User: The target is a DUF3793 family protein from Roseburia.

Target sequence: MSQEVYEMITRLDRERIETHLVVQCAPMISGMKVSNLLNVEKKLAPQMKQVLERSGISYYLLLESEDKATFLVYREDGLKAYLMQDRVCQSMKSFGYESLDLSDVLSRFQKRYADCMEQIAEFPHEMGLLLGYPVEDVEGFIENKGHNYLYAGYWKVYGHVEEKKALFNRYEEARKVLIQLLASGRSVSEMAACYA

Starting minibinder: MRRRRSWERIKEALRKLLDSLEEFEDNDPDFINFAEMKAEFIASRTDNEEVREILAEIIEYATNVEELKEGIRKALRLIEELEKE

Computed backbone of the complex, before any changes:
Amino acid sequence: MSQEVYEMITRLDRERIETHLVVQCAPMISGMKVSNLLNVEKKLAPQMKQVLERSGISYYLLLESEDKATFLVYREDGLKAYLMQDRVCQSMKSFGYESLDLSDVLSRFQKRYADCMEQIAEFPHEMGLLLGYPVEDVEGFIENKGHNYLYAGYWKVYGHVEEKKALFNRYEEARKVLIQLLASGRSVSEMAACYA
Amino acid sequence: MRRRRSWERIKEALRKLLDSLEEFEDNDPDFINFAEMKAEFIASRTDNEEVREILAEIIEYATNVEELKEGIRKALRLIEELEKE
């Protein structure tokens, strides 16, 4: 995150859920990713649910702590379509997912996410797939144990470097644009309708 | 006695988190969100206020992976100093 974007964020109202949505979920809101993670204070969860439901965006609780909760925030049709891609489907099955029905996937991922947080299990690498990372980079990371990458941006890149550099630039631009729109009085539901 | 066992579990958890951060080198909000939540779980298991404050500051103010790593190393160094006392 650039210094300019950081300073823009510090001027936003932290009691407003839409601040957290544009900061944490801009690629998904702008339609470039199928999902994002959202950490939210529990007191903001009712606002979050109202805004996401108005925006046609789905959410799934992954974990709660004393004061915070983590949600997977996603475009349901997009995530379903992504999981149905042959290579994604094969990769998910290699992580032990027998059913790729979305409710089954999310339920199993929730448990694996929680087990990792409790230090019962290792990092669930399929998280990258559920967040819309390219299969080649998720599998490349695992095969190379995080080494031998060609470029490091939002994630370690193992192929198609120029395409992914361009994608990372679009993610940064989308975040800037959505922060500016929020600061000008636009709502997340208006933003999501623009990219729907 | 209990204090000693508590430090070993906390140090192990912080080292594992640090290792996970070595696998991811960027400012992706999704990874930062994952790492912040993990640090919060680690903090909830320590009774020491200075260590909790360092971890809470990291969670609140770190803006990239390198800041998270440095904060975790700082917490580990503090724990090692507390063990000598």

Expert: All structures and binding outcomes here are computed predictions, not measurements.

User: What happens with binder edits D30->F/E40->Q?

Expert: Binder D30 forms a salt bridge with target K33, hydrogen-bonds to N36 and the L37 backbone, and rests against L131. Binder E40 grazes target S65 and K68. Predicted binding is far weaker, and the mutant has no reliable placement. Losing aspartate's polar network is the likely cause, though the edits are not separated.

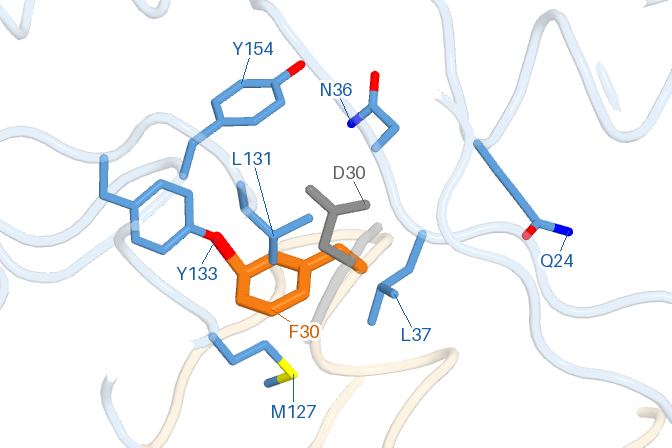
D30->F, with the old side chain gray, the new one orange, and target residues including N36, L37 and L131 blue. Throughout, dashed lines are the polar contacts of just the one model drawn; only those that persist from model to model count as bonds in the text.

User: What about N33->H?

Expert: Binder N33 hydrogen-bonds to target Q24 and the L37 backbone, while its own backbone bonds to N39. The modelled interaction gets weaker. No dependable pose emerges, but a rigid ring may fit this polar site poorly.

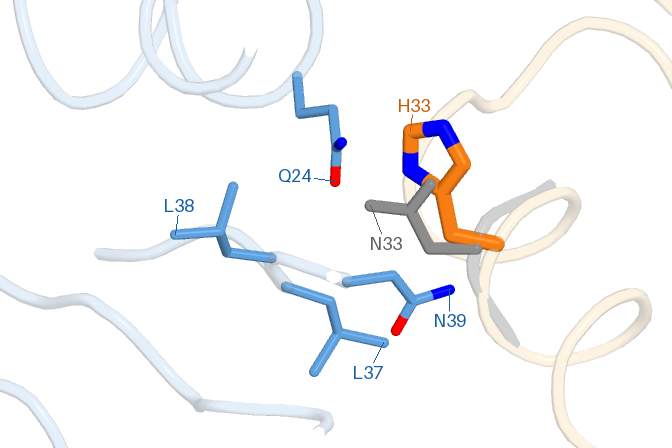
N33->H beside target Q24, L37 and N39.

User: And E25->D?

Expert: This binder loop residue only brushes target Y149, A152 and K156. Predicted binding is about the same. Aspartate just reaches K156, so shortening the acid probably has little to disturb.

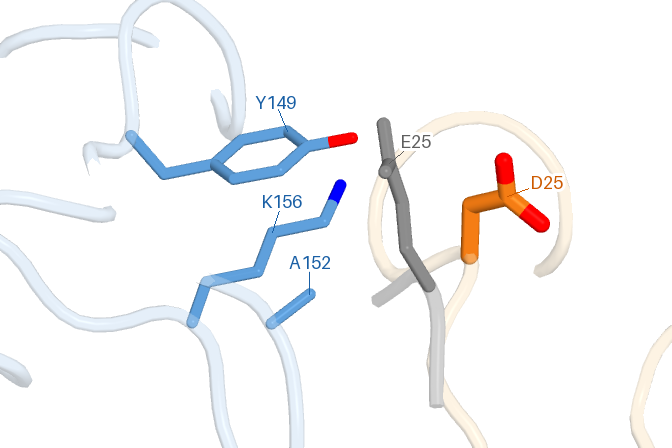
E25->D with target Y149, A152 and K156.

User: What does E23->R do?

Expert: E23, in the binder's first helix, lies against target F141. The modelled interaction hardly changes. Arginine gives up that contact and shows a hydrogen bond from its backbone to target K156, suggesting that charge matters little here.

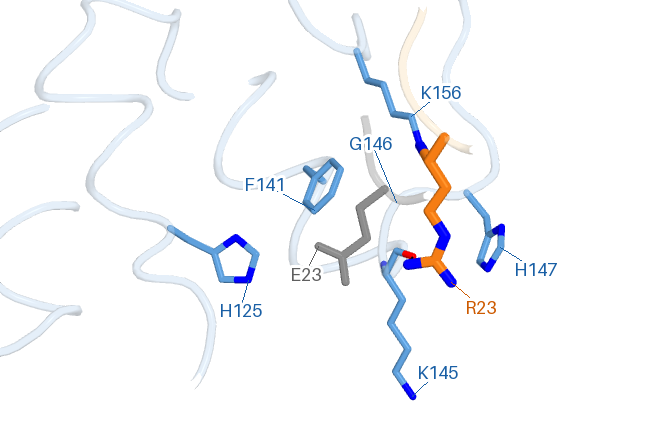
E23->R near target F141, K145 and K156.

User: How does D26->S/F34->L/I42->V fare?

Expert: F34, in the binder's second helix, nestles among target Y113, C116, M117, F123 and M127. Binder D26 skims the target loop around Y154, and binder I42 has no lasting contact. Predicted binding is weaker. Serine bonds to the Y154 backbone, but leucine loses C116, and binder M37 shifts off target L63, E64 and S65. Leucine may underfill the hydrophobic pocket, although its effect is not isolated.

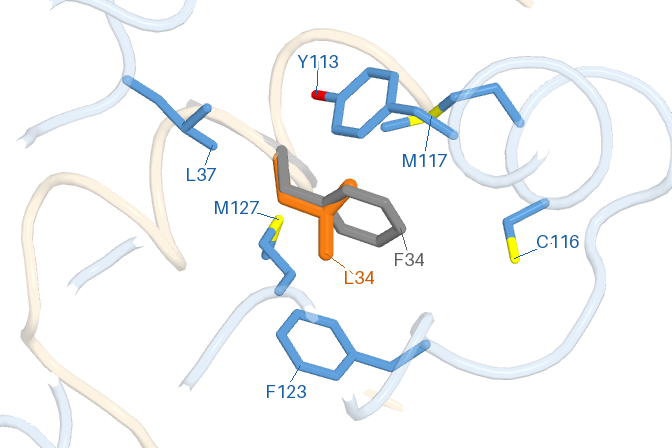
F34->L among target Y113, C116, M117, F123 and M127.

User: What about T63->N?

Expert: Binder T63 sits in a loop against target Y6. The edit leaves predicted binding essentially unchanged. Asparagine keeps the contact, so either small polar residue seems to serve.

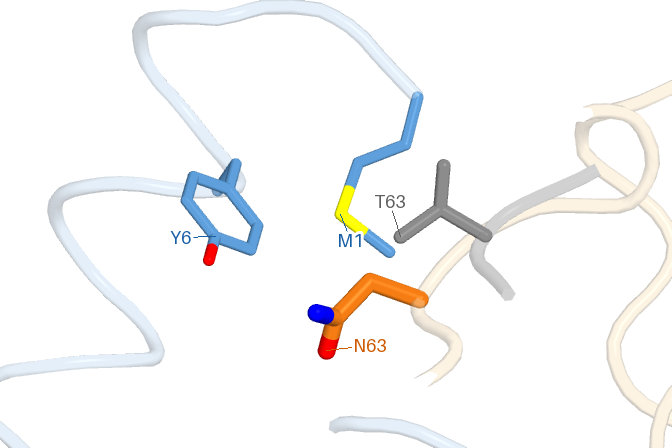
T63->N with target M1 and Y6.

User: And E25->A?

Expert: The binder's glutamate lies at the fringe of target Y149, A152 and K156. The modelled interaction gets stronger, and this mutant becomes the template, the base for further edits. Alanine settles against target W155. A methyl group probably suits that aromatic surface better than either acid.

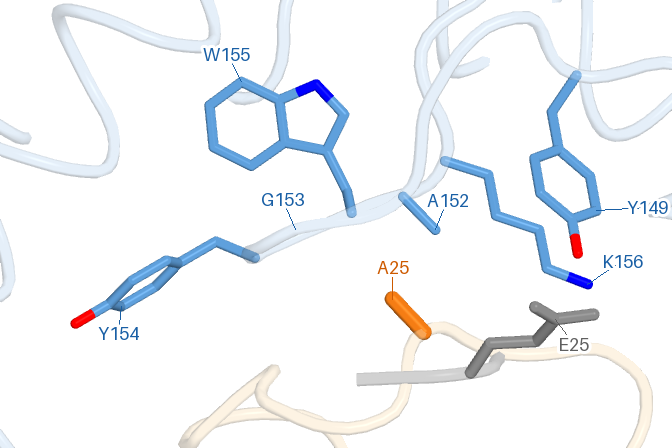
E25->A beside target A152, W155 and K156.

User: What comes of E23->M/N33->R/F41->V?

Expert: In the template, the E23 backbone bonds to target K156, and N33 bonds to target Q24, L37 and N39. Binder F41 covers target L63, E64, S65, M117 and E118. Predicted binding is stronger, so all three edits are kept. Methionine adds contact with target F141. Arginine lies along Q24, L37 and N39, keeping only the hydrogen bond to N39, while valine touches just M117. Added nonpolar packing may outweigh the losses, but no single edit can be credited.

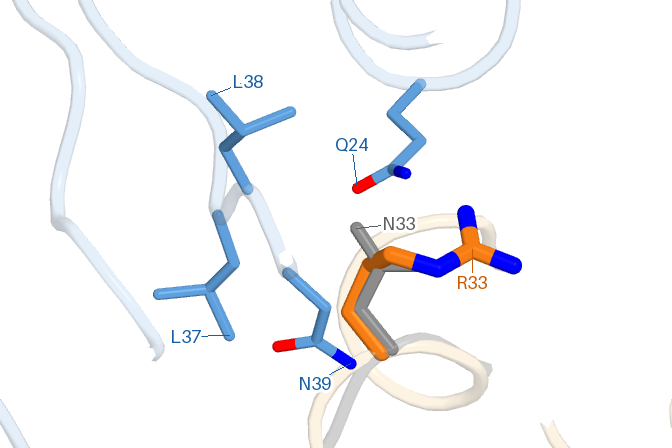
N33->R alongside target Q24, L37 and N39.

User: How about F24->M/M37->F/I59->V?

Expert: Binder F24 touches target F123 and F141, binder M37 lies on the target strand at L63, E64 and S65, and I59 in the binder's third helix meets target K68. The modelled interaction gets stronger, making this the template. Methionine retains only F141, and valine loses contact. Phenylalanine spreads across target N39, L63, E64, K68, A69, T70 and M117, and binder E60 gains a salt bridge to K68. The ring plausibly fills this site better, though the other edits may contribute.

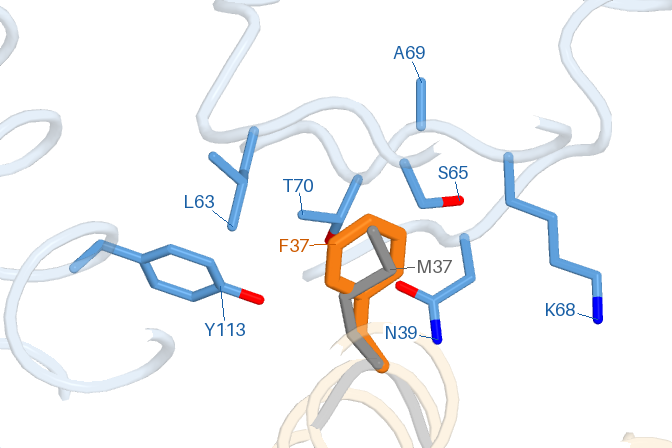
M37->F among target N39, L63, K68 and T70.

User: What happens with K16->E/P29->E?

Expert: Binder K16 grazes target Q119, and P29, at the start of the binder's second helix, rests on target Y154. Predicted binding is stronger, and both edits join the template. Binder E16 hydrogen-bonds to Q119, while E29 keeps Y154 and forms a salt bridge with target R175. Either new polar link could account for the gain.

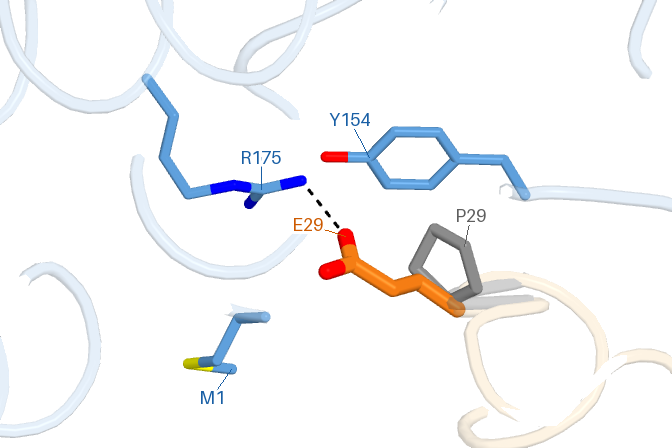
P29->E with target M1, Y154 and R175.

User: And D30->A?

Expert: The template's D30 bonds to target K33, N36 and the L37 backbone, and touches L131. The modelled interaction gets much weaker. The binder shifts, with alanine touching target M127 and bonding through its backbone to Y133. This lone edit suggests that aspartate's polar network anchors the pose.

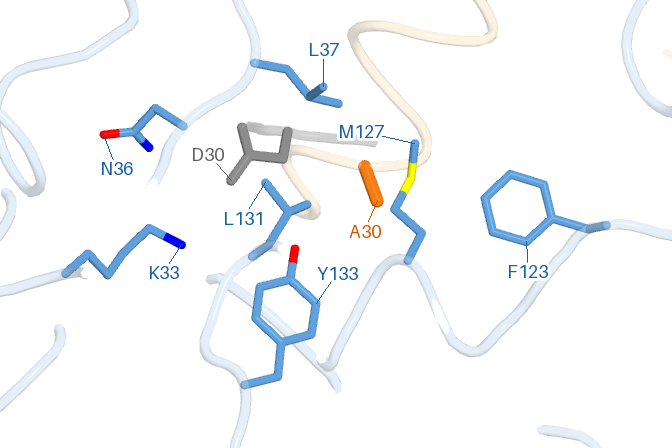
D30->A near target K33, N36, L37 and M127.

User: What about N27->L/D30->Y/F31->V/E40->S?

Expert: Alongside the D30 network, binder N27 brushes target M1, G153 and Y154, binder F31 touches target F123, and binder E40 contacts target S65 and K68. Predicted binding is far weaker. In a shifted pose, leucine meets target F123, Y133 and F141, and tyrosine lies against Y113, C116, F123 and M127. Valine loses contact, and serine keeps only K68. The new hydrophobic contacts apparently cannot replace the lost polar ones.

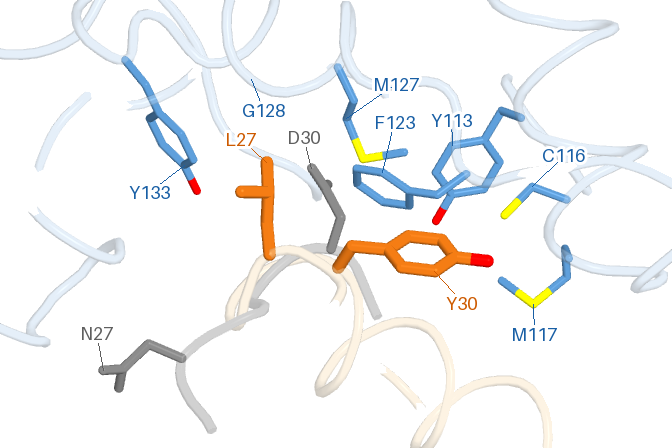
D30->Y/N27->L near target Y113, F123 and Y133, with the old binder laid onto the new pose.

User: How does D30->V/F34->L/E40->D do?

Expert: Binder D30 holds target K33, N36 and L37, binder F34 fills its hydrophobic pocket, and binder E40 hydrogen-bonds to target S65. Here the modelled interaction gets far weaker. Valine touches target F123, M127 and Y133, leucine retains only M117, and the new aspartate only K68. Binder E29 takes over the bonds to K33, N36 and L37 but abandons target Y154 and R175, so a neighboring acid seems a poor stand-in.

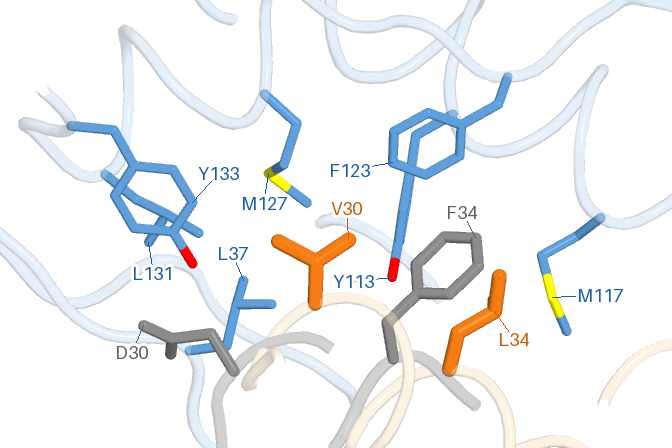
D30->V/F34->L with target M117, F123, M127 and Y133.

User: And A13->K/D30->P/R33->L?

Expert: Binder A13 lightly contacts target Q119, and D30 makes its polar network. Binder R33 leans on target Q24 and bonds through its backbone to N39. Predicted binding is much weaker, with no trustworthy pose to inspect. Losing the aspartate is again a likely cause, though the other edits may add to it.

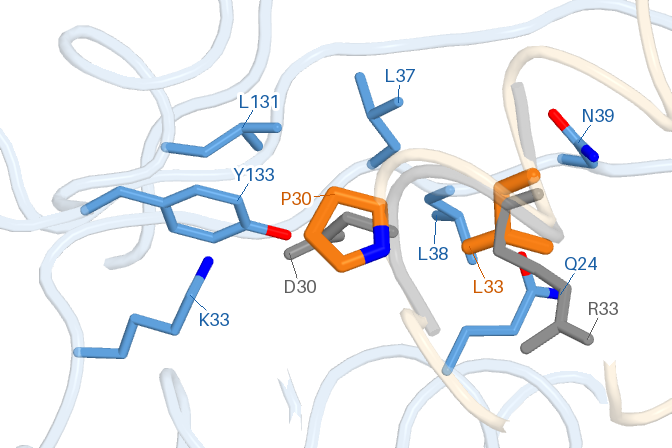
D30->P/R33->L near target Q24, K33 and N39, with the mutant laid onto the template's pose.

User: What does S20->L/E40->V/A43->K/Y61->N do?

Expert: Binder S20 and A43 have no lasting contacts. Binder E40 touches target S65 and K68 but sits near the like-charged D67, and binder Y61 contacts target R14, H20, V23 and Q24. The modelled interaction gets stronger, and the edits are kept. Leucine reaches target F123, valine lies against S65, E66 and K68, and lysine forms a salt bridge with E66. Asparagine loses the tyrosine's contacts. Extra packing and a better charge match to the target's acidic E66 and D67 may together outweigh that loss.

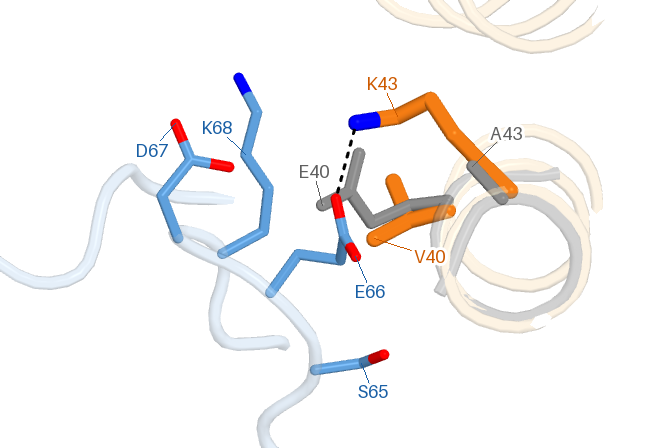
E40->V/A43->K beside target S65, E66, D67 and K68.

User: Which design is best overall, and what does this target want?

Expert: The current template is best, with far stronger predicted binding than the start: MRRRRSWERIKEALRELLDLLEMMADNDEDFIRFAEFKAVVIKSRTDNEEVREILAEIVENATNVEELKEGIRKALRLIEELEKE

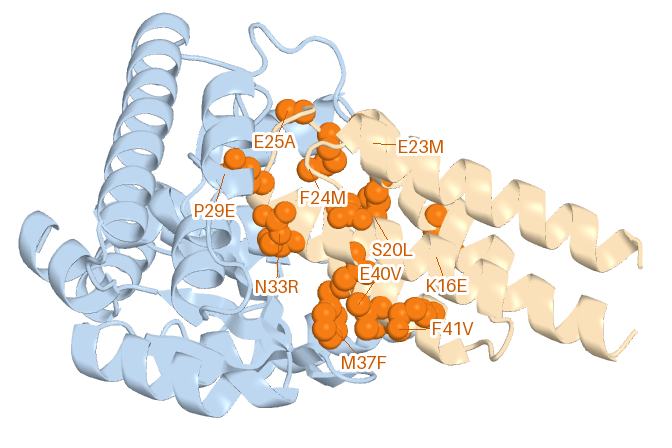
The final complex, with the target pale blue, the binder pale orange, and side chains that differ from the start as orange spheres.

The predictions favor an interface carried by the binder's second helix. The clearest preference is aspartate at binder position 30, facing target K33, N36 and L37. Phenylalanine appears to suit both position 34, in the pocket around target Y113 and F123, and position 37, against the strands bearing target L63 and T70. Alanine at binder position 25, against target W155, is the only gain traced to a single edit.

Grouped edits also support nonpolar side chains at binder positions 20, 23 and 40, an acid at 29 near target R175, and a base at 43 near target E66. The predictions argue against histidine at binder position 33 and, less certainly, leucine at 34. Above all, they disfavor replacing D30, since every mutant lacking it has far weaker predicted binding.